The target was the small ribosomal subunit protein eS6, a component of the ribosome's small subunit, possibly represented here by a single domain.

Target sequence: MAEFKVVVADPETGETFQREVDGQDANRFLGRELGDEIGGDAVGLPEHTIELTGGSDETGRPMREDVSGTRLKELLLEGGVGFEPSREGERKRITVRGREIDDDVAQINASVVDGDGDVAAALGEGDADGDEADE

The binder was an 85-residue helical minibinder.

Starting design: SEAERMWRLIRRLSEAAESEEEKERDARAAGLDRDEAEIYFILLDMVRRNGRNPEGSVIMLQGFLKQVEKFDPGLREKIERAAAR

The predicted pose of the binder on its target:
Amino acid sequence: MAEFKVVVADPETGETFQREVDGQDANRFLGRELGDEIGGDAVGLPEHTIELTGGSDETGRPMREDVSGTRLKELLLEGGVGFEPSREGERKRITVRGREIDDDVAQINASVVDGDGDVAAALGEGDADGDEADE
Amino acid sequence: SEAERMWRLIRRLSEAAESEEEKERDARAAGLDRDEAEIYFILLDMVRRNGRNPEGSVIMLQGFLKQVEKFDPGLREKIERAAAR
Repeated sequence: MAEFKVVVADPETGETFQREVDGQDANRFLGRELGDEIGGDAVGLPEHTIELTGGSDETGRPMREDVSGTRLKELLLEGGVGFEPSREGERKRITVRGREIDDDVAQINASVVDGDGDVAAALGEGDADGDEADE
Repeated sequence: SEAERMWRLIRRLSEAAESEEEKERDARAAGLDRDEAEIYFILLDMVRRNGRNPEGSVIMLQGFLKQVEKFDPGLREKIERAAAR
């Protein structure tokens, strides 16, 4: 069962909002890839469009646009040909995951790219004291 | 605090030099070897792809650095030095 914490950024205001999605809403993300634009209805923004810009799983493996599918990729960060792992623990296994969202992903980063209306208002956030920039 | 340290790192990574010569210079000056520098370059790219979502970047970075520190203690401090140049 997929559950995601979606961090939605509104570039017009510079504010971010977090939404936990599950069930049918989470299903809207399955199979999508970084760079895709999807309707924001899954995060409570039916009149907006969001772009998927990043994500990570529970163990901290970040999604990489240059890694296809849902696979894990180990980055063995060794200098040049002939690397000698003569020192114990010198092997550096940095794991990243592919650009496609599956149910192992825990967090998705999104950015609003189109839509009408105040994102904070559409999400029901209590940001009324931010309506005017006078102080 | 750890939150403030992480936000500072994100900001520095997003503002770090983009030219390959400057990135390599910064990494070398911070004491990163070739493998560690590649991790630094991955972090730069990851943060910049998410530059419009700094909160999301923090969360991704925390998870990635946890991985990195498991296998290369002290690397986080080197990355912070490289990004501060």

The modelled site on the target combines strands and loops. Leu75, Leu77, Ile94 and Val96 give it a greasy center. Pro62 and Arg64 lie in a neighboring loop, Glu51 and Glu65 supply negative charge, and Thr16, Gln18, Gln107 and Asn109 form a more polar region. The binder covered this surface with its third and fourth helices and the loop between them. The effect of each mutation was inferred from how a structure prediction model rated the interface, so structures and outcomes alike are computed, not measured.

**Variant 1: positions 42 and 50**

This variant carried tryptophan in place of Ile42 and tyrosine in place of Asn50. In the binder's third helix, Ile42 lay against the target's Arg64. Asn50, in the following loop, hydrogen-bonded to the target's Thr53 and Asn109. It was this pair that was evaluated, and the resulting binder was predicted to be looser than the best design so far, which was kept. The variant's placement was too uncertain for new contacts to be read. Tyrosine lacks asparagine's amide, which may have cost hydrogen bonds, but the two mutations cannot be separated.

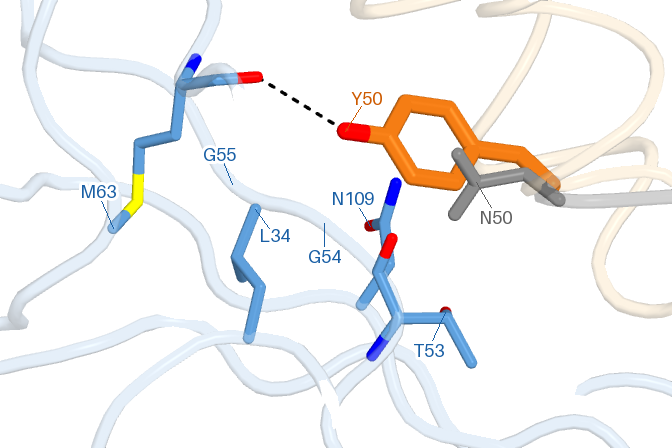
Tyrosine in place of Asn50 (old side chain gray, new one orange), with target residues including Thr53, Gly54 and Asn109 in blue. Throughout, dashed lines are the polar contacts of just the one model drawn; only those that persist from model to model count as bonds in the text.

**Variant 2: positions 64 and 67**

The mutations were methionine in place of Phe64 and serine in place of Gln67, both in the fourth helix. Phe64 covered the target's Pro62 and Ile94, while Gln67 rested on Ile94 and Thr95 and hydrogen-bonded to the backbone of Thr95. Outcome of the pair: a predicted destabilization of the complex, so neither was carried forward. No reliable new contacts emerged. Serine is much shorter than glutamine and probably could not reach as far, though the loss of the aromatic ring may have mattered as well.

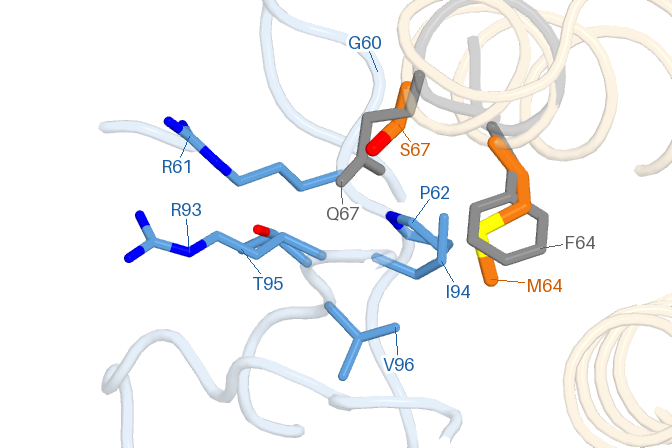
Serine in place of Gln67 and methionine in place of Phe64, laid onto the earlier design's pose, with target residues including Pro62, Ile94 and Thr95.

**Variant 3: position 42**

Here aspartate stood in place of Ile42, the third-helix residue resting on the target's Arg64. In the presence of this single mutation, predicted binding to the target appeared diminished, and Ile42 was retained. The model gave no dependable position for the new side chain. Aspartate could in principle attract Arg64, so the result suggests that isoleucine's greasy surface was worth more at this spot than an added negative charge.

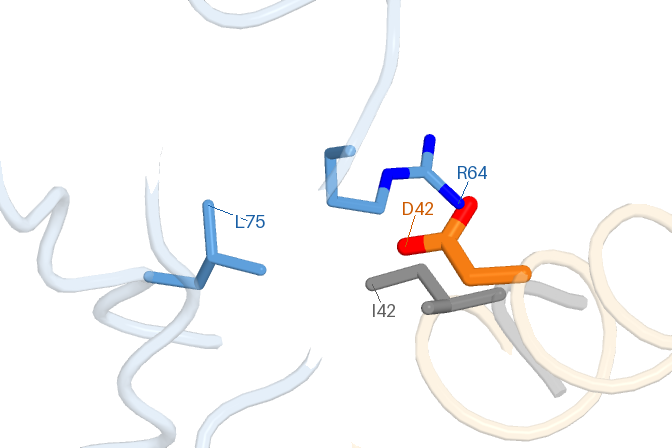
Aspartate in place of Ile42, laid onto the earlier design's pose, with the target's Arg64 and Leu75.

**Variant 4: positions 42, 55 and 64**

Three mutations were combined: leucine in place of Ile42, aspartate in place of Glu55 and aspartate in place of Phe64. Ile42 and Phe64 made the contacts already described. Glu55, at the start of the fourth helix, lay against the target's Val7 and Thr16 and hydrogen-bonded to Thr16 and Gln18. It was the binding of this triple variant that was assessed, and it was predicted to be weaker than that of the best design so far, which stood. The new contacts could not be trusted. A charged aspartate is a poor substitute for phenylalanine beside Pro62 and Ile94, a likely but unproven contributor.

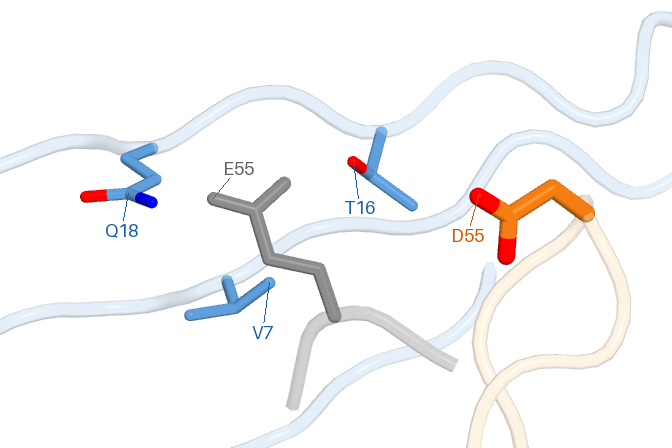
Aspartate in place of Glu55, laid onto the earlier design's pose, with the target's Val7, Thr16 and Gln18.

**Variant 5: position 72**

The mutation was isoleucine in place of Asp72, in the loop after the fourth helix. Asp72 had only a marginal contact with the target's Lys92. It was this single change that was evaluated, and the resulting binder was predicted to be tighter than the best design so far, so Ile72 was carried forward. The new side chain had no steady target contact of its own, and several contacts elsewhere disappeared, including that of the binder's Ile39 with Ile94. The listed contacts therefore do not explain the gain.

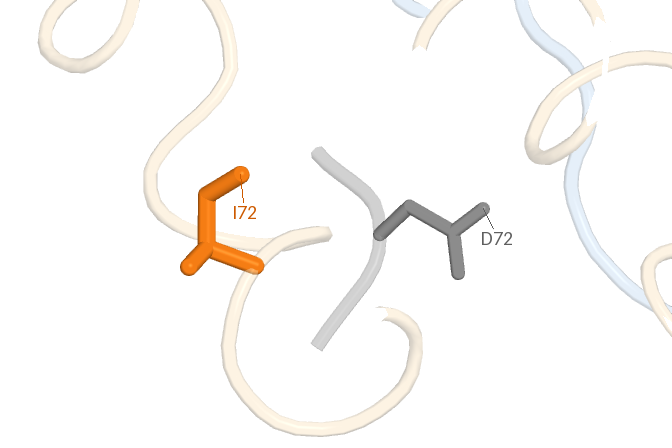
Isoleucine in place of Asp72, with the old binder laid onto the new pose; no target residue is close enough to be drawn.

**Variant 6: position 49**

Glutamate was placed in place of Arg49, near the end of the third helix, where the arginine formed a salt bridge with the target's Glu65. Outcome of the mutation: the complex was predicted to be essentially unchanged, and Arg49 was kept. Glu49 put like charge close to Glu65, which would normally be unfavorable. Elsewhere, the binder's Ile39 gained contact with Ile94 while its Phe71 lost Leu77. The gain may have offset the lost salt bridge, although the contacts alone do not settle it.

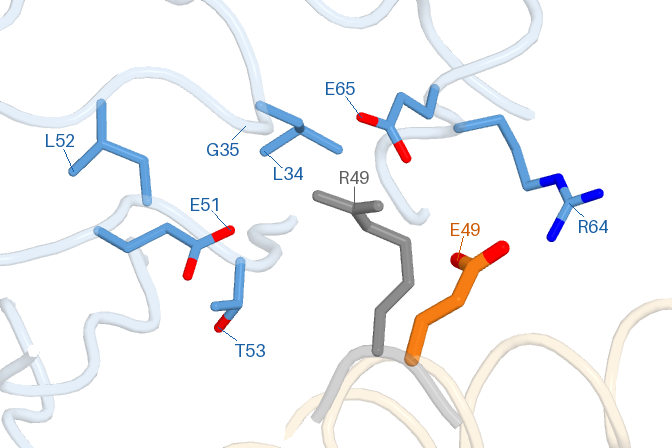
Glutamate in place of Arg49, with target residues including Glu51, Thr53 and Glu65.

**Variant 7: positions 39 and 63**

This variant paired alanine in place of Ile39 with alanine in place of Gly63. Ile39, in the third helix, rested on the target's Leu77. Gly63, in the fourth, lay at the edge of contact with Thr59 and Gly60. In the presence of both mutations, predicted binding appeared greatly diminished, and neither was adopted. The new contacts were too uncertain to interpret. Alanine offers far less greasy surface than isoleucine, a plausible cause, but the change at Gly63 could also have contributed.

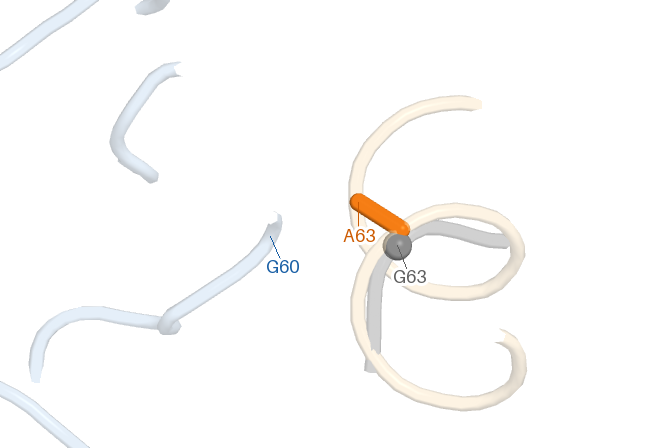
Alanine in place of Gly63, with the target's Gly60.

**Variant 8: position 71**

Arginine was tested in place of Phe71, at the end of the fourth helix, where the ring lay against the target's Leu77 and Lys92. It was the binding of this single variant that was assessed, and it was predicted to be on par with that of the best design so far, which was left as it was. Arg71 hydrogen-bonded to the backbone of the target's Arg93 and rested on Ile94. The binder's Ile39 and Ile72 also gained contacts, while its Asp35 lost a hydrogen bond to the backbone of Glu78. Arginine's long side chain, partly greasy and partly polar, probably made up for the lost ring.

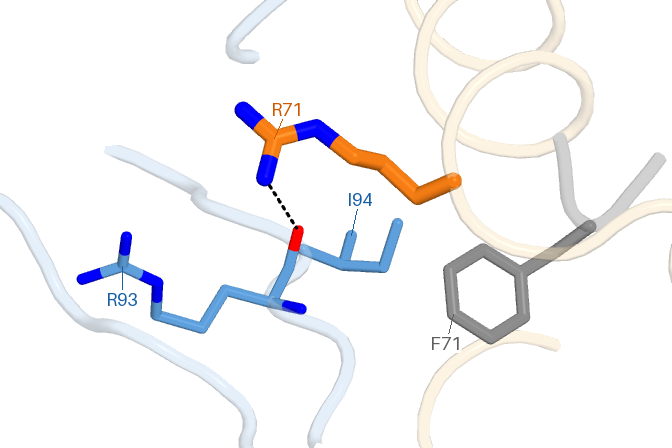
Arginine in place of Phe71, with the old binder laid onto the new pose and the target's Arg93 and Ile94.

**Variant 9: positions 56 and 63**

Histidine was introduced in place of both Gly56 and Gly63. Gly56, near the start of the fourth helix, used its backbone to hydrogen-bond to the target's Gln107 and Asn109, and Gly63 sat close to Thr59 and Gly60. It was this pair that was evaluated, and the resulting binder was predicted to be far looser than the best design so far, which was retained. No trustworthy contacts replaced the old ones. Histidine's bulk probably did not fit where glycine had allowed a close approach, but the pair does not show which site mattered more.

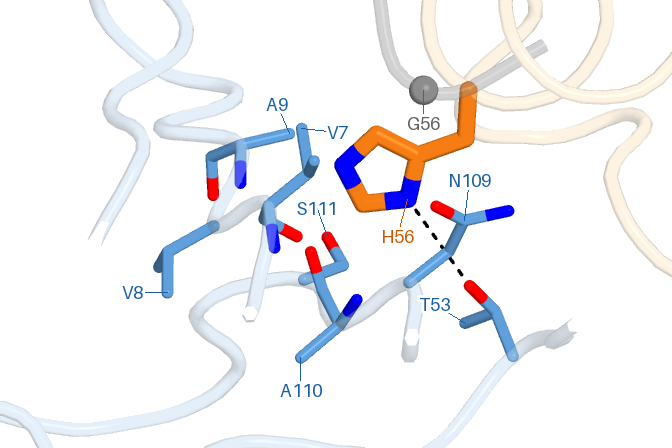
Histidine in place of Gly56, with target residues including Val7, Asn109 and Ala110.

**Variant 10: position 53**

The mutation was phenylalanine in place of Asn53, in the loop between the third and fourth helices. Asn53 hydrogen-bonded to the backbone of the target's Val7 and Ala110 and lay against Ala9. Outcome of this single change: a predicted destabilization of the complex, so Asn53 stayed. The new ring had no reliable placement. Phenylalanine cannot form the side-chain hydrogen bonds that asparagine made, which is the likeliest reason.

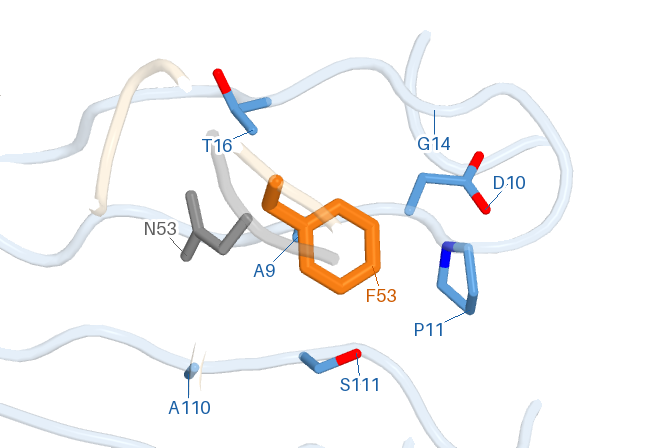
Phenylalanine in place of Asn53, with target residues including Ala9, Thr16 and Ala110.

**Variant 11: positions 46 and 68**

Isoleucine was placed in place of both Met46 and Val68. Met46, in the third helix, lay against the target's Pro62, and Val68, in the fourth, against Ile94. In the presence of the pair, predicted binding appeared enhanced, and both mutations were carried forward. Ile46 kept the contact with Pro62, while Ile68 met Ile94 only lightly. Elsewhere the binder's Ile39 regained Ile94, Phe64 reached Val96 and Arg52 reached Pro11, though Phe71 lost Leu77 and Lys92. Both replacements preserved greasy character, which probably suited the site; their separate contributions are unknown.

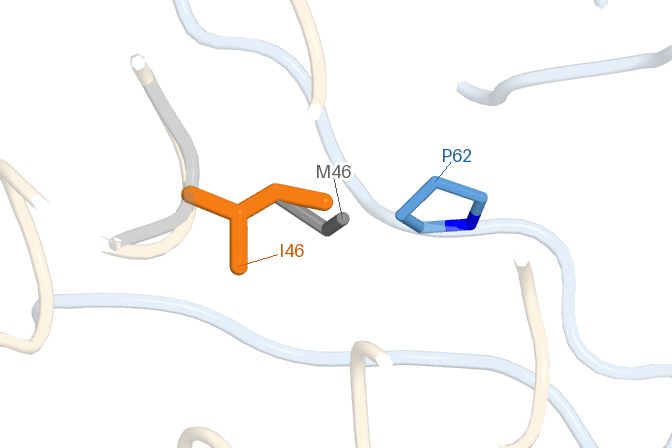
Isoleucine in place of Met46, with the target's Pro62.

**Variant 12: positions 35, 59 and 71**

Three mutations came together: glutamate in place of Asp35, leucine in place of Ile59 and glutamate in place of Phe71. Asp35, in the third helix, had slight contact with the target's Leu76, Leu77 and Glu78. In the fourth helix, Ile59 lay against Gln107, and Phe71 against Glu90, Arg93 and Ile94. It was the binding of this triple variant that was assessed, and it was predicted to be stronger than that of the best design so far, so all three were kept. Glu35 now rested on Leu77, Leu59 held Gln107 and Glu71 retained Ile94. Glutamate's extra length over aspartate may have helped at position 35, but the credit cannot be divided.

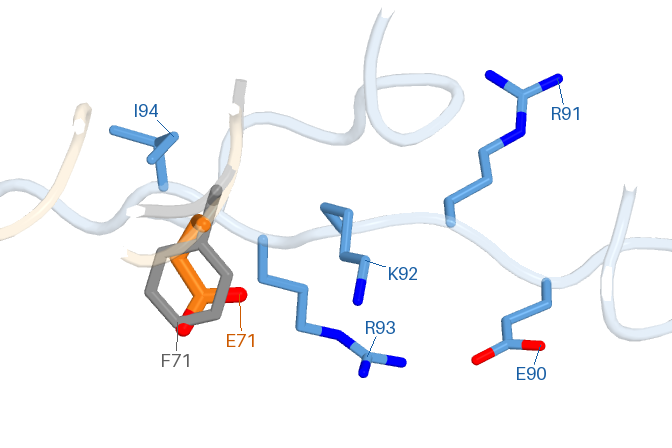
Glutamate in place of Phe71, with target residues including Glu90, Arg93 and Ile94.

**Variant 13: positions 60 and 64**

This variant had valine in place of Met60 and tyrosine in place of Phe64. Met60 lay against the target's Gly54, Gly55 and Pro62, and Phe64 against Pro62, Ile94 and Val96. It was this pair that was evaluated, and the resulting binder was predicted to be far looser than the best design so far, which was kept. Tyr64 preserved all of its predecessor's listed contacts, but Val60 lost Gly54, and the binder's Glu55 lost Val7 and Gln18. Valine's shorter side chain may explain part of the loss; any effect of tyrosine's added hydroxyl remains unresolved.

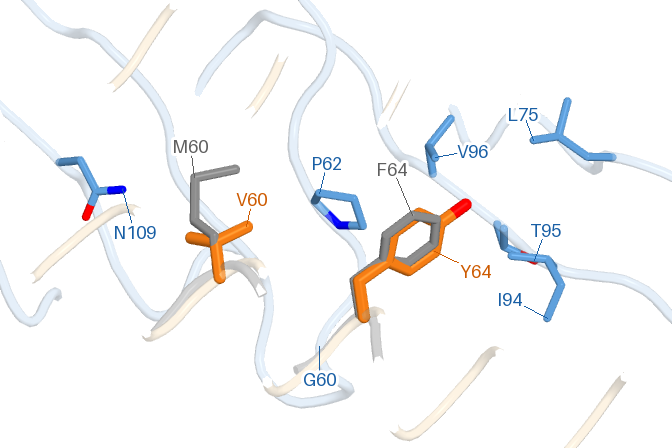
Tyrosine in place of Phe64 and valine in place of Met60, with target residues including Pro62, Ile94 and Val96.

**Variant 14: positions 39 and 46**

Valine was placed in place of Ile39 and phenylalanine in place of Ile46, both in the third helix. Ile39 covered the target's Leu77 and Ile94, and Ile46 lay against Pro62. Outcome of the pair: a large predicted destabilization of the complex, so both isoleucines remained. Val39 met its former partners only weakly, and Phe46 had no steady target contact. Nearby, the binder's Phe64 lost Val96 and its Gln67 lost Ile94. Valine's smaller greasy surface probably weakened the center, with the poorly placed ring a possible second cause.

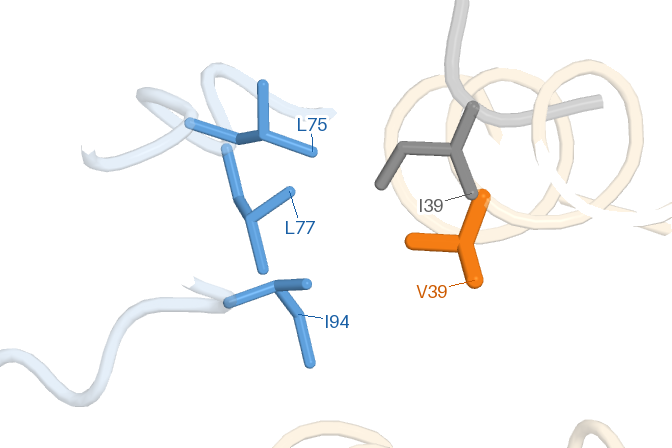
Valine in place of Ile39, with the target's Leu75, Leu77 and Ile94.

**Variant 15: positions 55 and 68**

The mutations were glutamine in place of Glu55 and leucine in place of Ile68, both in the fourth helix. Glu55 lay against the target's Val7, Thr16 and Gln18 and hydrogen-bonded to the latter two, while Ile68 met Ile94 lightly. In the presence of the pair, predicted binding appeared diminished, and neither was adopted. Gln55 kept only its contact with Thr16, without the hydrogen bonds, whereas Leu68 lay more firmly against Ile94. Loss of glutamate's negative charge may have weakened its polar contacts, though leucine's share is unknown.

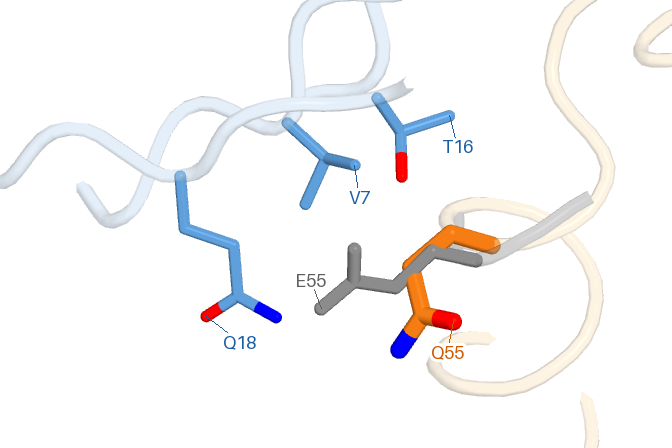
Glutamine in place of Glu55, with the target's Val7, Thr16 and Gln18.

**Variant 16: positions 10 and 52**

Valine was introduced in place of Ile10 and histidine in place of Arg52. Ile10, in the first helix, had no steady target contact, while Arg52, in the loop before the fourth helix, formed a salt bridge with the target's Glu51. It was the binding of this double variant that was assessed, and it was predicted to be stronger than that of the best design so far, so both mutations were kept. Val10 still had no steady contact. His52 lay against Pro11 instead of pairing with Glu51, and the binder's Asn53 lost its hydrogen bond to the backbone of Ala110. These changes do not explain the improvement.

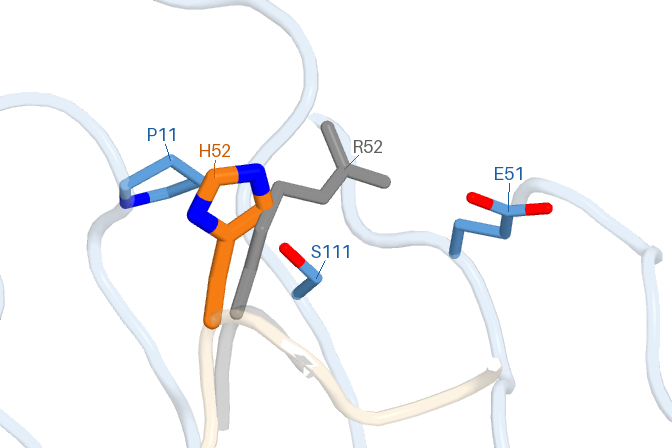
Histidine in place of Arg52, with the target's Pro11, Glu51 and Ser111.

**The overall best design**

The last variant was the best overall, with predicted binding far stronger than that of the starting design. It combined Val10, Glu35, Ile46, His52, Leu59, Ile68, Glu71 and Ile72.

Final design: SEAERMWRLVRRLSEAAESEEEKERDARAAGLDREEAEIYFILLDIVRRNGHNPEGSVLMLQGFLKQIEKEIPGLREKIERAAAR

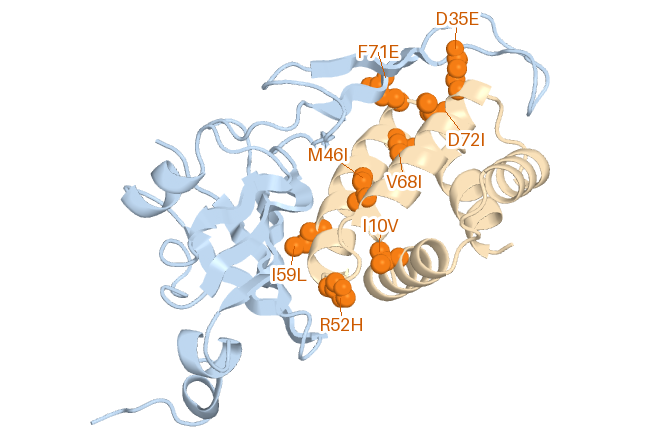
The whole final complex, with the target in pale blue, the binder in pale orange and the side chains that differ from the start as orange spheres.

**What this target favors in a binder**

The predictions favor a greasy center built from the binder's Ile39, Ile46, Met60 and Phe64 against the target's Leu75, Leu77, Ile94, Val96 and Pro62, with Met60 also covering Gly54 and Gly55. Trimming Ile39, or altering Met60 and Phe64, always accompanied a loss, although never in isolation. Ile42 should stay greasy beside Arg64: aspartate alone was unfavorable there, and tryptophan and leucine did no better in combinations.

The polar region calls for precise partners. Asn53 is best kept, since phenylalanine alone weakened predicted binding. Asn50, Glu55 and Gln67 also merit keeping for their hydrogen bonds, with less certainty because their replacements were tested in company. Gly56 and Gly63 are best left small, again with shared evidence.

Other positions are more forgiving. Arg49 tolerated glutamate despite losing a salt bridge. Position 71 accepted arginine, and glutamate there was part of an improvement, so a ring is not required. Isoleucine at position 72 was favorable by itself, for reasons the contacts do not show. Glu35, Leu59 and His52 arrived in favorable combinations and are reasonable choices rather than proven causes. Above all, the predictions advise against shrinking the greasy center, putting bulk at the glycines or replacing the loop's hydrogen-bonding asparagines with aromatic rings.